# Mutating a minibinder against aldehyde oxidoreductase

Our target was aldehyde oxidoreductase, or possibly one domain of it.

Target sequence: MSTGPGSRSKNLKIDFSLNGKKVSIDTLPEKRLIDVIREDFGLMTTKNACYSGECGSCIVQLEGQPVPACQIPVFTVRAKRIITIEGFMGTEKYLDIINAFNDMKCIPCPFCFTGKIMAVDSLIDNQRSPDTSEIMSLLSDHSCSCTSVTSFINGVKVAYQNREFRGEMLK

We began with this 77-residue minibinder: PPRPITREQIRLLLRNFPDLVLVLRHPGRQRPPRARDISVDDFVEIVEEDMENDDNAELWDRFLDFLEENPDLLEDQ

The two are predicted to dock like this:
């Protein structure tokens, strides 16, 4: 008989915010956040392909920052805000990006869609236009070449302009 | 009160959860460093700071027990 996993008697209650809702779960603190999102909350558009942090399909926003959910034990997100692609797709911030990417012909493929979209949102949410080197750094963090570099750079800049325009209209 | 974290526990953390630095350090507008760019001493400081939060202490105690019970997580391929 091999060493078993931790017992259910070691479950702890972990409270956090998921897609704008306060949630609570009794689970093993070492359970990976991706498995909690998919197995315990049924959010299956957030995917896991590699369990190594390299593929980007498990990217979520933690307090506004893109992180690989497959590399994060769930206990560390206690009292923090998690936004998954499912929650993000219903927002005006998502429209700022997807409309720009449609216009510039740079919609990512299904494999890298989540990671690129979530990282772009984080990049343009900083009250200043991202420069080309910042956009190129974002591309180098993803191993997919499904869009041209030029189209992606232009798409990100248009996405920023869309977000700025929407912010000005609310004044 | 938080218990001391051992060098072996830190080694297991770095090998199995290298991206913890993205979660634990939250300096606001600063870009998080890549996990591979963090020194062991900096990682220890980040973990110990999180363990000082009383709300996190029980979670850390349980998680550290898990690491000691499962030293072979390194072979997950």
């Amino acid at each position: 008989m091999s060493t078993g996993p931790g017992s259910r008697s070691k479950n702890l209650k972990i409270d956090f915010s998921l897609n704008g809702k306060k949630v609570s779960i009794d689970t093993l603190p070492e359970k990976r956040l991706i498995d909690v999102i998919r197995e315990d909350f049924g959010l299956m558009t957030t995917k896991n392909a590699c369990y190594s942090g390299e593929c980007g399909s498990c990217i979520v926003q933690l307090e506004g920052q893109p992180v690989p959910a497959c590399q994060i034990p769930v206990f560390t997100v206690r009292a923090k805000r998690i936004i998954t692609i499912e929650g993000f797709m219903g927002t005006e911030k998502y429209l700022d990006i997807i409309n720009a990417f449609n216009d510039m012909k740079c919609i990512p493929c299904p494999f890298c869609f989540t990671g690129k979209i979530m990282a772009v949102d984080s990049l343009i949410d900083n009250q200043r236009s991202p420069d080309t080197s910042e956009i190129m750094s974002l591309l180098s963090d993803h191993s997919c070449s499904c869009t041209s570099v030029t189209s992606f750079i232009n798409g990100v800049k248009v996405a920023y302009q869309n977000r700025e325009f929407r912010g000005e209209m609310l004044k | 009160p938080p218990r001391p974290i051992t060098r072996e526990q830190i080694r297991l953390l770095l090998r199995n959860f290298p991206d913890l630095v993205l979660v634990l350090r939250h300096p606001g507008r600063q870009r998080p460093p890549r996990a591979r760019d963090i020194s062991v001493d900096d990682f220890v400081e980040i973990v110990e700071e999180d363990m000082e939060n009383d709300d996190n202490a029980e979670l850390w105690d349980r998680f550290l027990d898990f690491l000691e019970e499962n030293p072979d997580l390194l072979e997950d391929q």

The site combined nonpolar target residues, including L12, L62, V67, P73 and F75, with charged ones such as E30 and R78. The binder met it mainly through a loop, its first strand and its third helix. Every structure and binding effect here was computed rather than measured.

## P33V and R62V

Binder P33, in the second strand, had no steady target contact. R62, in the third helix, touched target K10 and L12 and hydrogen-bonded to the K10 backbone.

Once both became valine, the complex was predicted to be more stable, and this mutant became the running best. V62 kept only L12, and V33 made no steady contact. The pose shifted, giving binder D19 and V21 backbone hydrogen bonds to target Q71. Those may have helped, but we cannot credit either mutation alone.

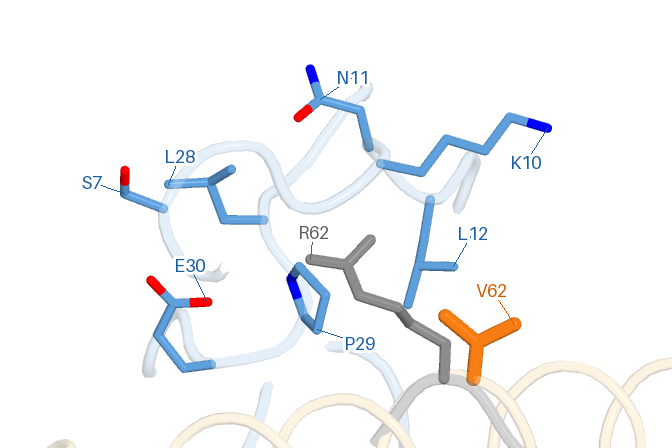
R62V near target K10, L12 and P29, with the old side chain gray, the new one orange and target residues blue. The close-ups each come from a single predicted structure, whose polar contacts are dashed; the text goes by what most predictions agree on, which may be fewer bonds.

## L20Y, N56E and L59H

Binder loop residue L20 rested on target P73. In the third helix, N56 hydrogen-bonded to target R78, while L59 touched L12, I14, F75 and R78.

With all three mutations installed, the design was predicted to be a far inferior binder, and it was dropped. No reliable pose emerged, so we had no contacts to interpret.

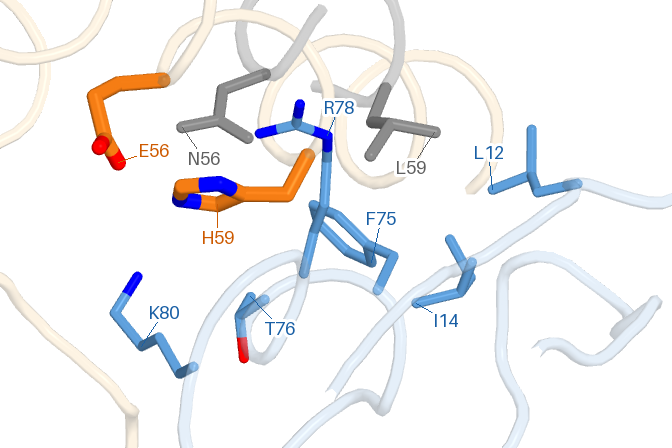
L59H and N56E laid onto the earlier pose, near target L12, F75 and R78.

## D19Q

In the binder's loop, D19 touched target Q71 and made a backbone hydrogen bond to it.

When it became glutamine, predicted binding went up, and D19Q was carried forward. Q19 kept both interactions and also reached target G53. The longer, neutral side chain probably suited this spot better.

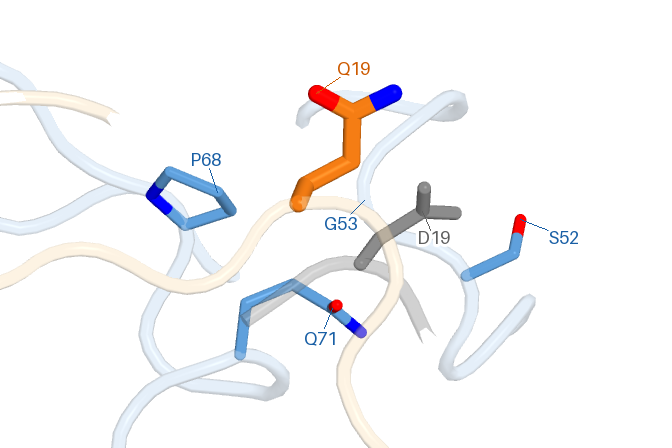
D19Q beside target G53 and Q71.

## F63E

Binder F63, in the third helix, lay against target P29, E30, P73 and F75.

With F63E applied, modelled binding was reduced, so F63 stayed. The glutamate still touched E30 and F75 but lost both prolines. It likely paid twice, giving up nonpolar packing and bringing a negative charge close to E30.

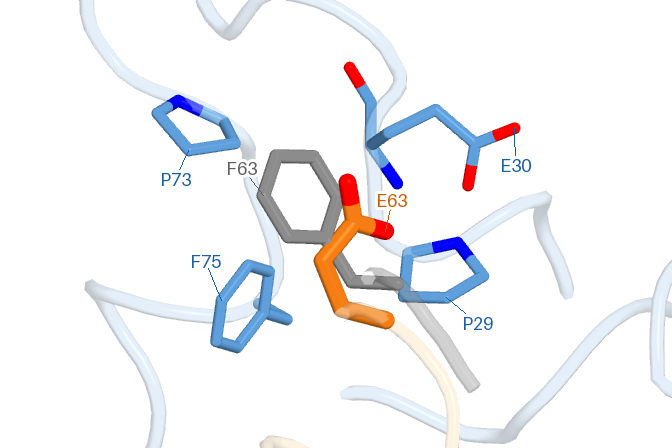
F63E among target P29, E30, P73 and F75.

## F66K

One helical turn along, binder F66 touched target S7, S9 and E30.

Once the binder acquired F66K, the computed complex was less stable, and the running best stood. K66 formed a salt bridge with E30 but lost the serines, and a shift in pose cost binder Q19 its hydrogen bond to target Q71. Apparently, pairing charges could not replace the ring's broad surface.

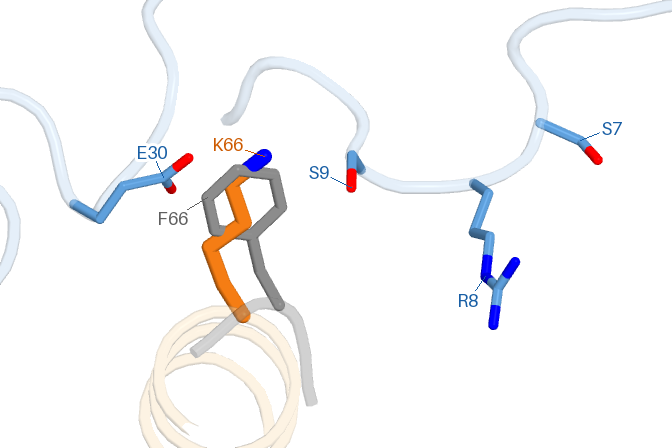
F66K near target S7, S9 and E30.

## N56Y and L59D

Binder N56 hydrogen-bonded to target R78, and L59 now touched target L12, I14 and F75.

With this pair installed, the mutant was predicted to be a much poorer binder and was set aside. Y56 lay against R78 and hydrogen-bonded to its backbone, while D59 kept L12 and F75 and formed a salt bridge with R78. However, the pose shifted, and binder Q19 lost its hydrogen bond to target Q71. Losses elsewhere may have outweighed the local gains.

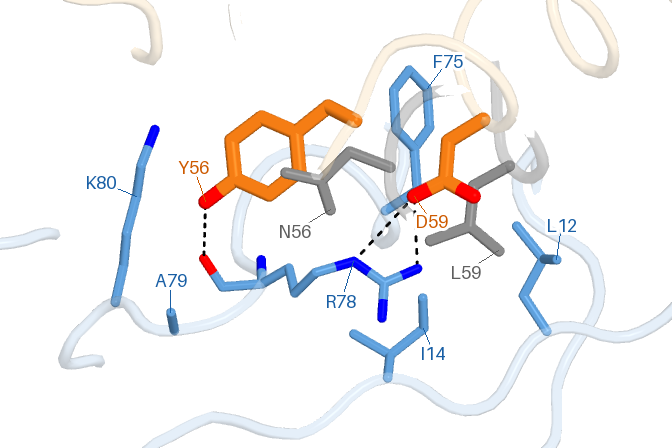
L59D and N56Y near target L12, F75 and R78.

## L59V

This mutation shortened binder L59, the helix residue against target L12, I14 and F75.

With valine there, predicted binding went down sharply, and the mutant was discarded. V59 kept L12 and F75 but lost I14, and binder D55 lost its salt bridge with target R78. The likely problem was that nothing replaced either interaction.

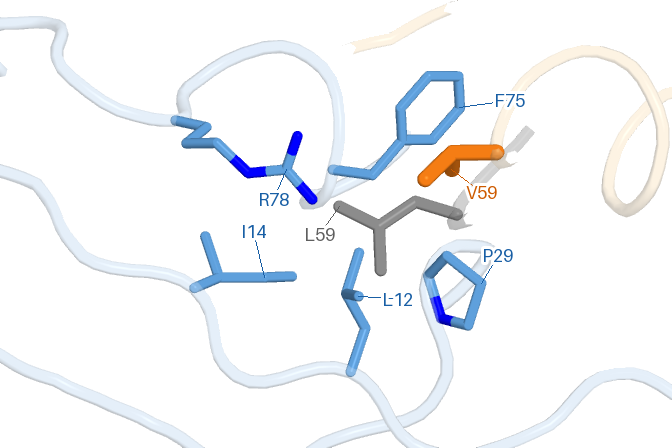
L59V beside target L12, I14, F75 and R78.

## F17N

Back in the binder's loop, F17 touched target R32, Q71 and P73.

With F17N applied, predicted binding was roughly maintained, and the running best kept F17. The pose was different, though, with N17 hydrogen-bonded to the backbone of target C146. So we could not conclude that the ring was dispensable in the original pose.

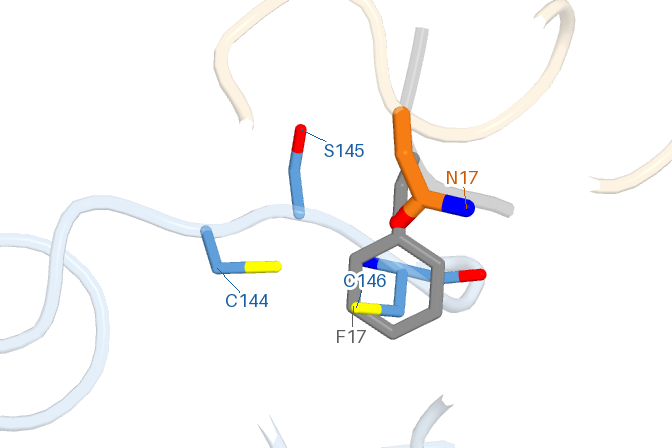
F17N near target C144, S145 and C146, with the old binder laid onto the new pose.

## E69Q

Binder E69, in the third helix, had no lasting contact with the target.

Once it became glutamine, the complex was predicted to be less stable, so E69 remained. Q69 only grazed target S7, while the pose shifted and the binder's strands lost contacts with target L62, V67 and K80. The local contacts did not explain that shift.

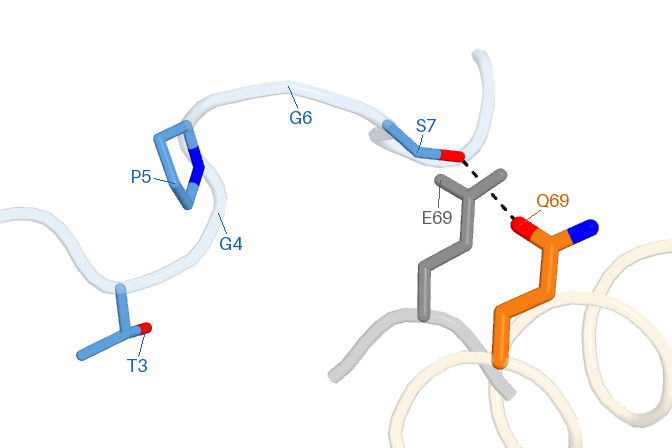
E69Q near target P5, G6 and S7.

## L59D

Here aspartate alone replaced binder L59, which touched target L12, I14 and F75.

With L59D installed, the design was predicted to be a superior binder and became the running best. D59 retained L12 and F75 and formed a salt bridge with target R78, while binder V21 gained target I72. As with valine, the I14 contact and binder D55's salt bridge disappeared, but aspartate's own bridge probably compensated. This also pointed to N56Y as the liability in the earlier pair, at least alongside D59.

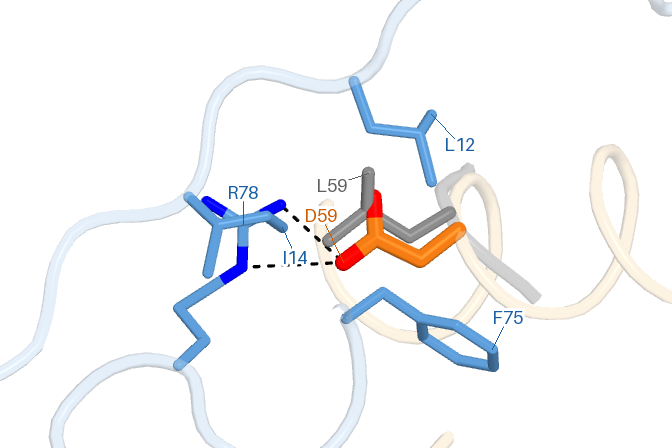
L59D beside target L12, I14, F75 and R78.

## H26I

Binder H26 sat in the first strand without a steady partner on the target.

When it became isoleucine, computed binding fell steeply, and H26 was retained. I26 found no partner either, yet the pose shifted. Binder V21 lost target V67 and I72, along with its backbone hydrogen bond to Q71. Perhaps histidine supported the binder's own shape, but the contacts could not tell us.

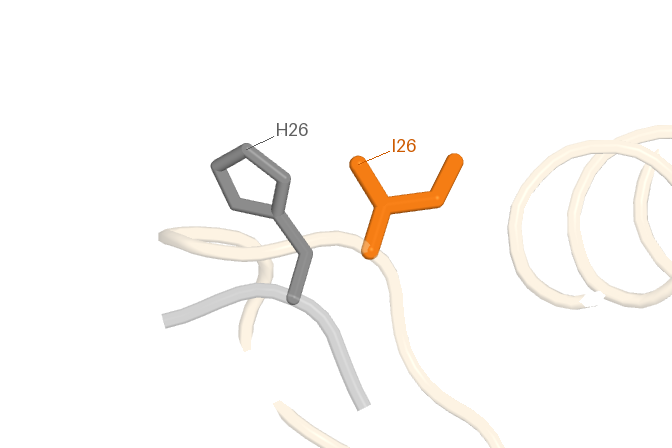
H26I with the old binder laid onto the new pose and no target residue near enough to draw.

## Q19E

Binder Q19 touched target G53 and Q71, with a backbone hydrogen bond to the latter.

With Q19E applied, predicted binding was greatly reduced, so glutamine stayed. E19 held Q71 but lost G53, and the pose shifted, stripping binder V21 of the same interactions as H26I had. Since glutamine outperformed both aspartate and glutamate, neutrality seemed to matter beyond length alone.

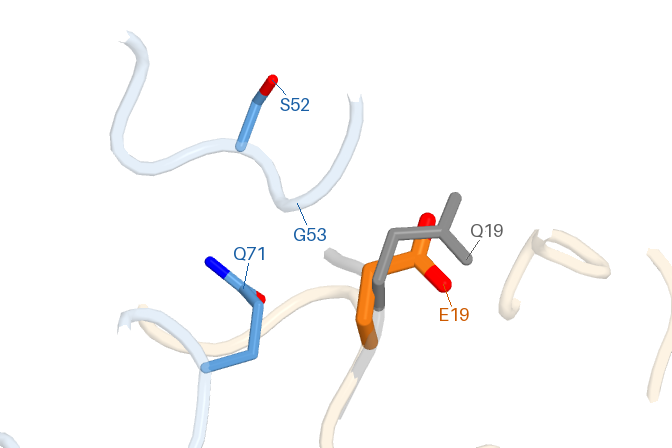
Q19E beside target S52, G53 and Q71.

## F17Y

This mutation added a hydroxyl to binder F17, whose ring met target R32, Q71 and P73.

Once the binder acquired F17Y, the modelled complex was far less stable, and the running best was unchanged. Y17 kept the same partners, but the pose shifted and binder V21 again lost those interactions. The loop may have had trouble accommodating the hydroxyl in this sequence.

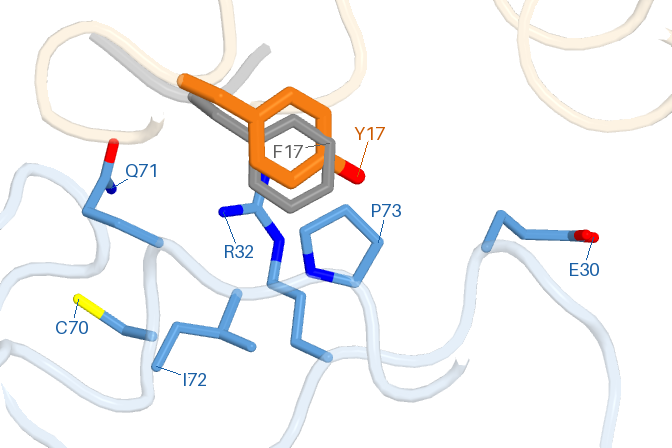
F17Y among target R32, Q71 and P73.

## F17Y, H26I and E45R

Of these binder positions, only F17 steadily touched the target, at R32, Q71 and P73. H26 lay in the first strand and E45 in the second helix.

With all three installed, the mutant was predicted to be a far weaker binder and was not kept. Y17 lost R32, neither I26 nor R45 made steady contact, and binder V21 suffered the same losses. F17Y and H26I had each hurt alone, so E45R's effect remained unknown.

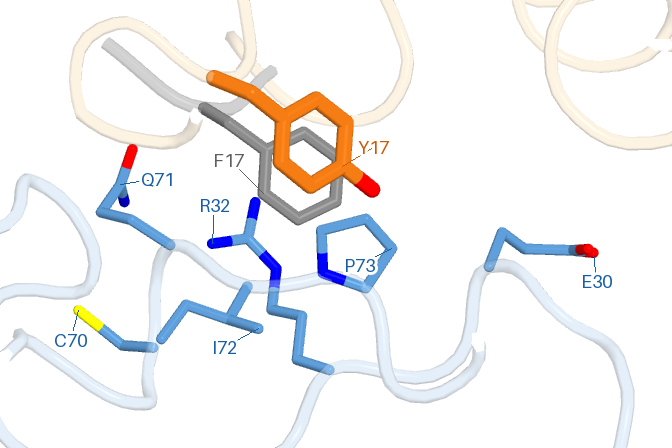
F17Y in the triple mutant, near target R32, Q71 and P73.

## V23P, L73I and E75D

Binder V23, in the first strand, touched target L62 and K80. In the binder's tail, L73 touched target E30, and E75 had no regular partner.

When these mutations were made, predicted binding stayed about level, and none was carried forward. P23 merely brushed target T76, I73 kept E30, and D75 remained unengaged. Binder Q30 also lost target E63. The contacts left unexplained why those losses cost so little.

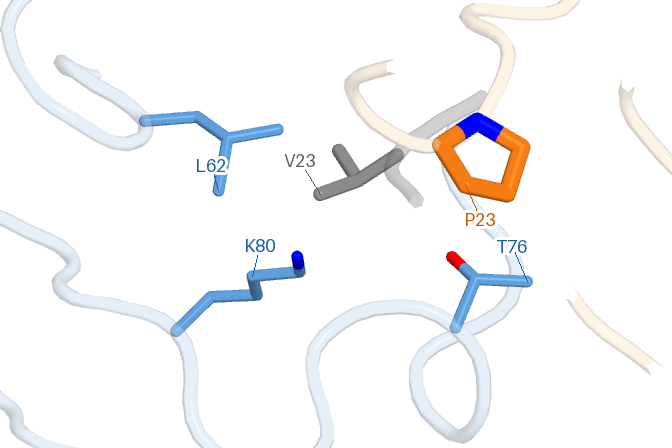
V23P near target L62, T76 and K80.

## F17Y, L20T and P32M

Binder F17 touched target R32, Q71 and P73, and nearby L20 shared P73. In the second strand, binder P32 rested on target L62, Q65 and V67.

With these mutations applied, predicted binding was enhanced, and all three were kept. Y17 retained its partners and hydrogen-bonded to the backbone of target E30. T20 bonded to the Q71 backbone, and M32 kept proline's contacts. Binder Q19 also gained a hydrogen bond to the backbone of target S52.

Binder V21 lost its bond to Q71 but this time held V67 and I72. Threonine may have replaced that bond and made room for tyrosine, although no mutant separated L20T from P32M.

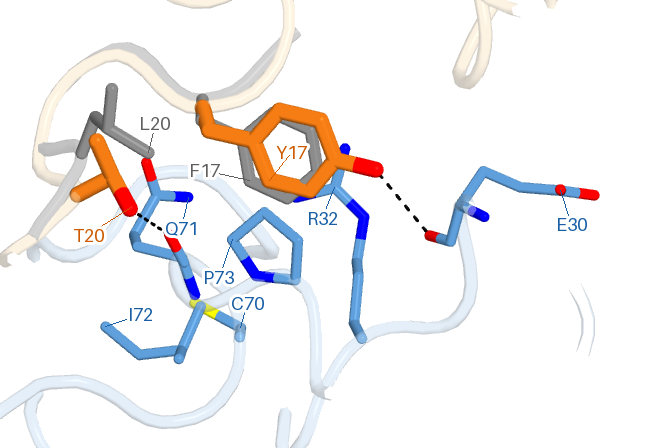
F17Y and L20T near target E30, R32, Q71 and P73.

## What this target wanted from a binder

That last mutant was the overall best, predicted to bind far better than the start. It carried F17Y, D19Q, L20T, P32M, P33V, L59D and R62V.

Final sequence: PPRPITREQIRLLLRNYPQTVLVLRHPGRQRMVRARDISVDDFVEIVEEDMENDDNAEDWDVFLDFLEENPDLLEDQ

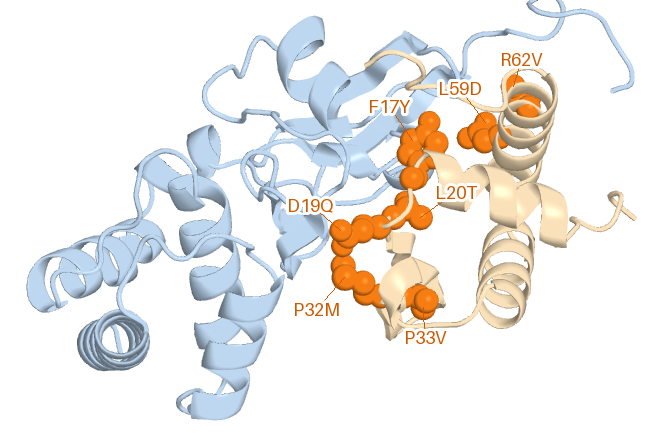
The final complex, with the target pale blue, the binder pale orange and side chains that differ from the start as orange spheres.

So what did the predictions favor? On the binder's third helix, they favored aromatic rings at 63 and 66, together covering target P29, E30, P73 and F75. At 59, they favored aspartate, which paired with target R78 while still touching L12 and F75.

In the binder's loop, they favored neutral side chains that could hydrogen-bond to the target backbone: glutamine at 19, and tyrosine at 17 when accompanied by T20 and M32. On the strands, nonpolar V21 and M32 covered the surface around target V67, and many poorer mutants lost V21's hold there.

The predictions argued against acids at binder position 19, glutamate at 63, lysine at 66, valine at 59, and tyrosine at 56 beside D59. They also favored keeping binder H26 and E69, even though neither steadily touched the target.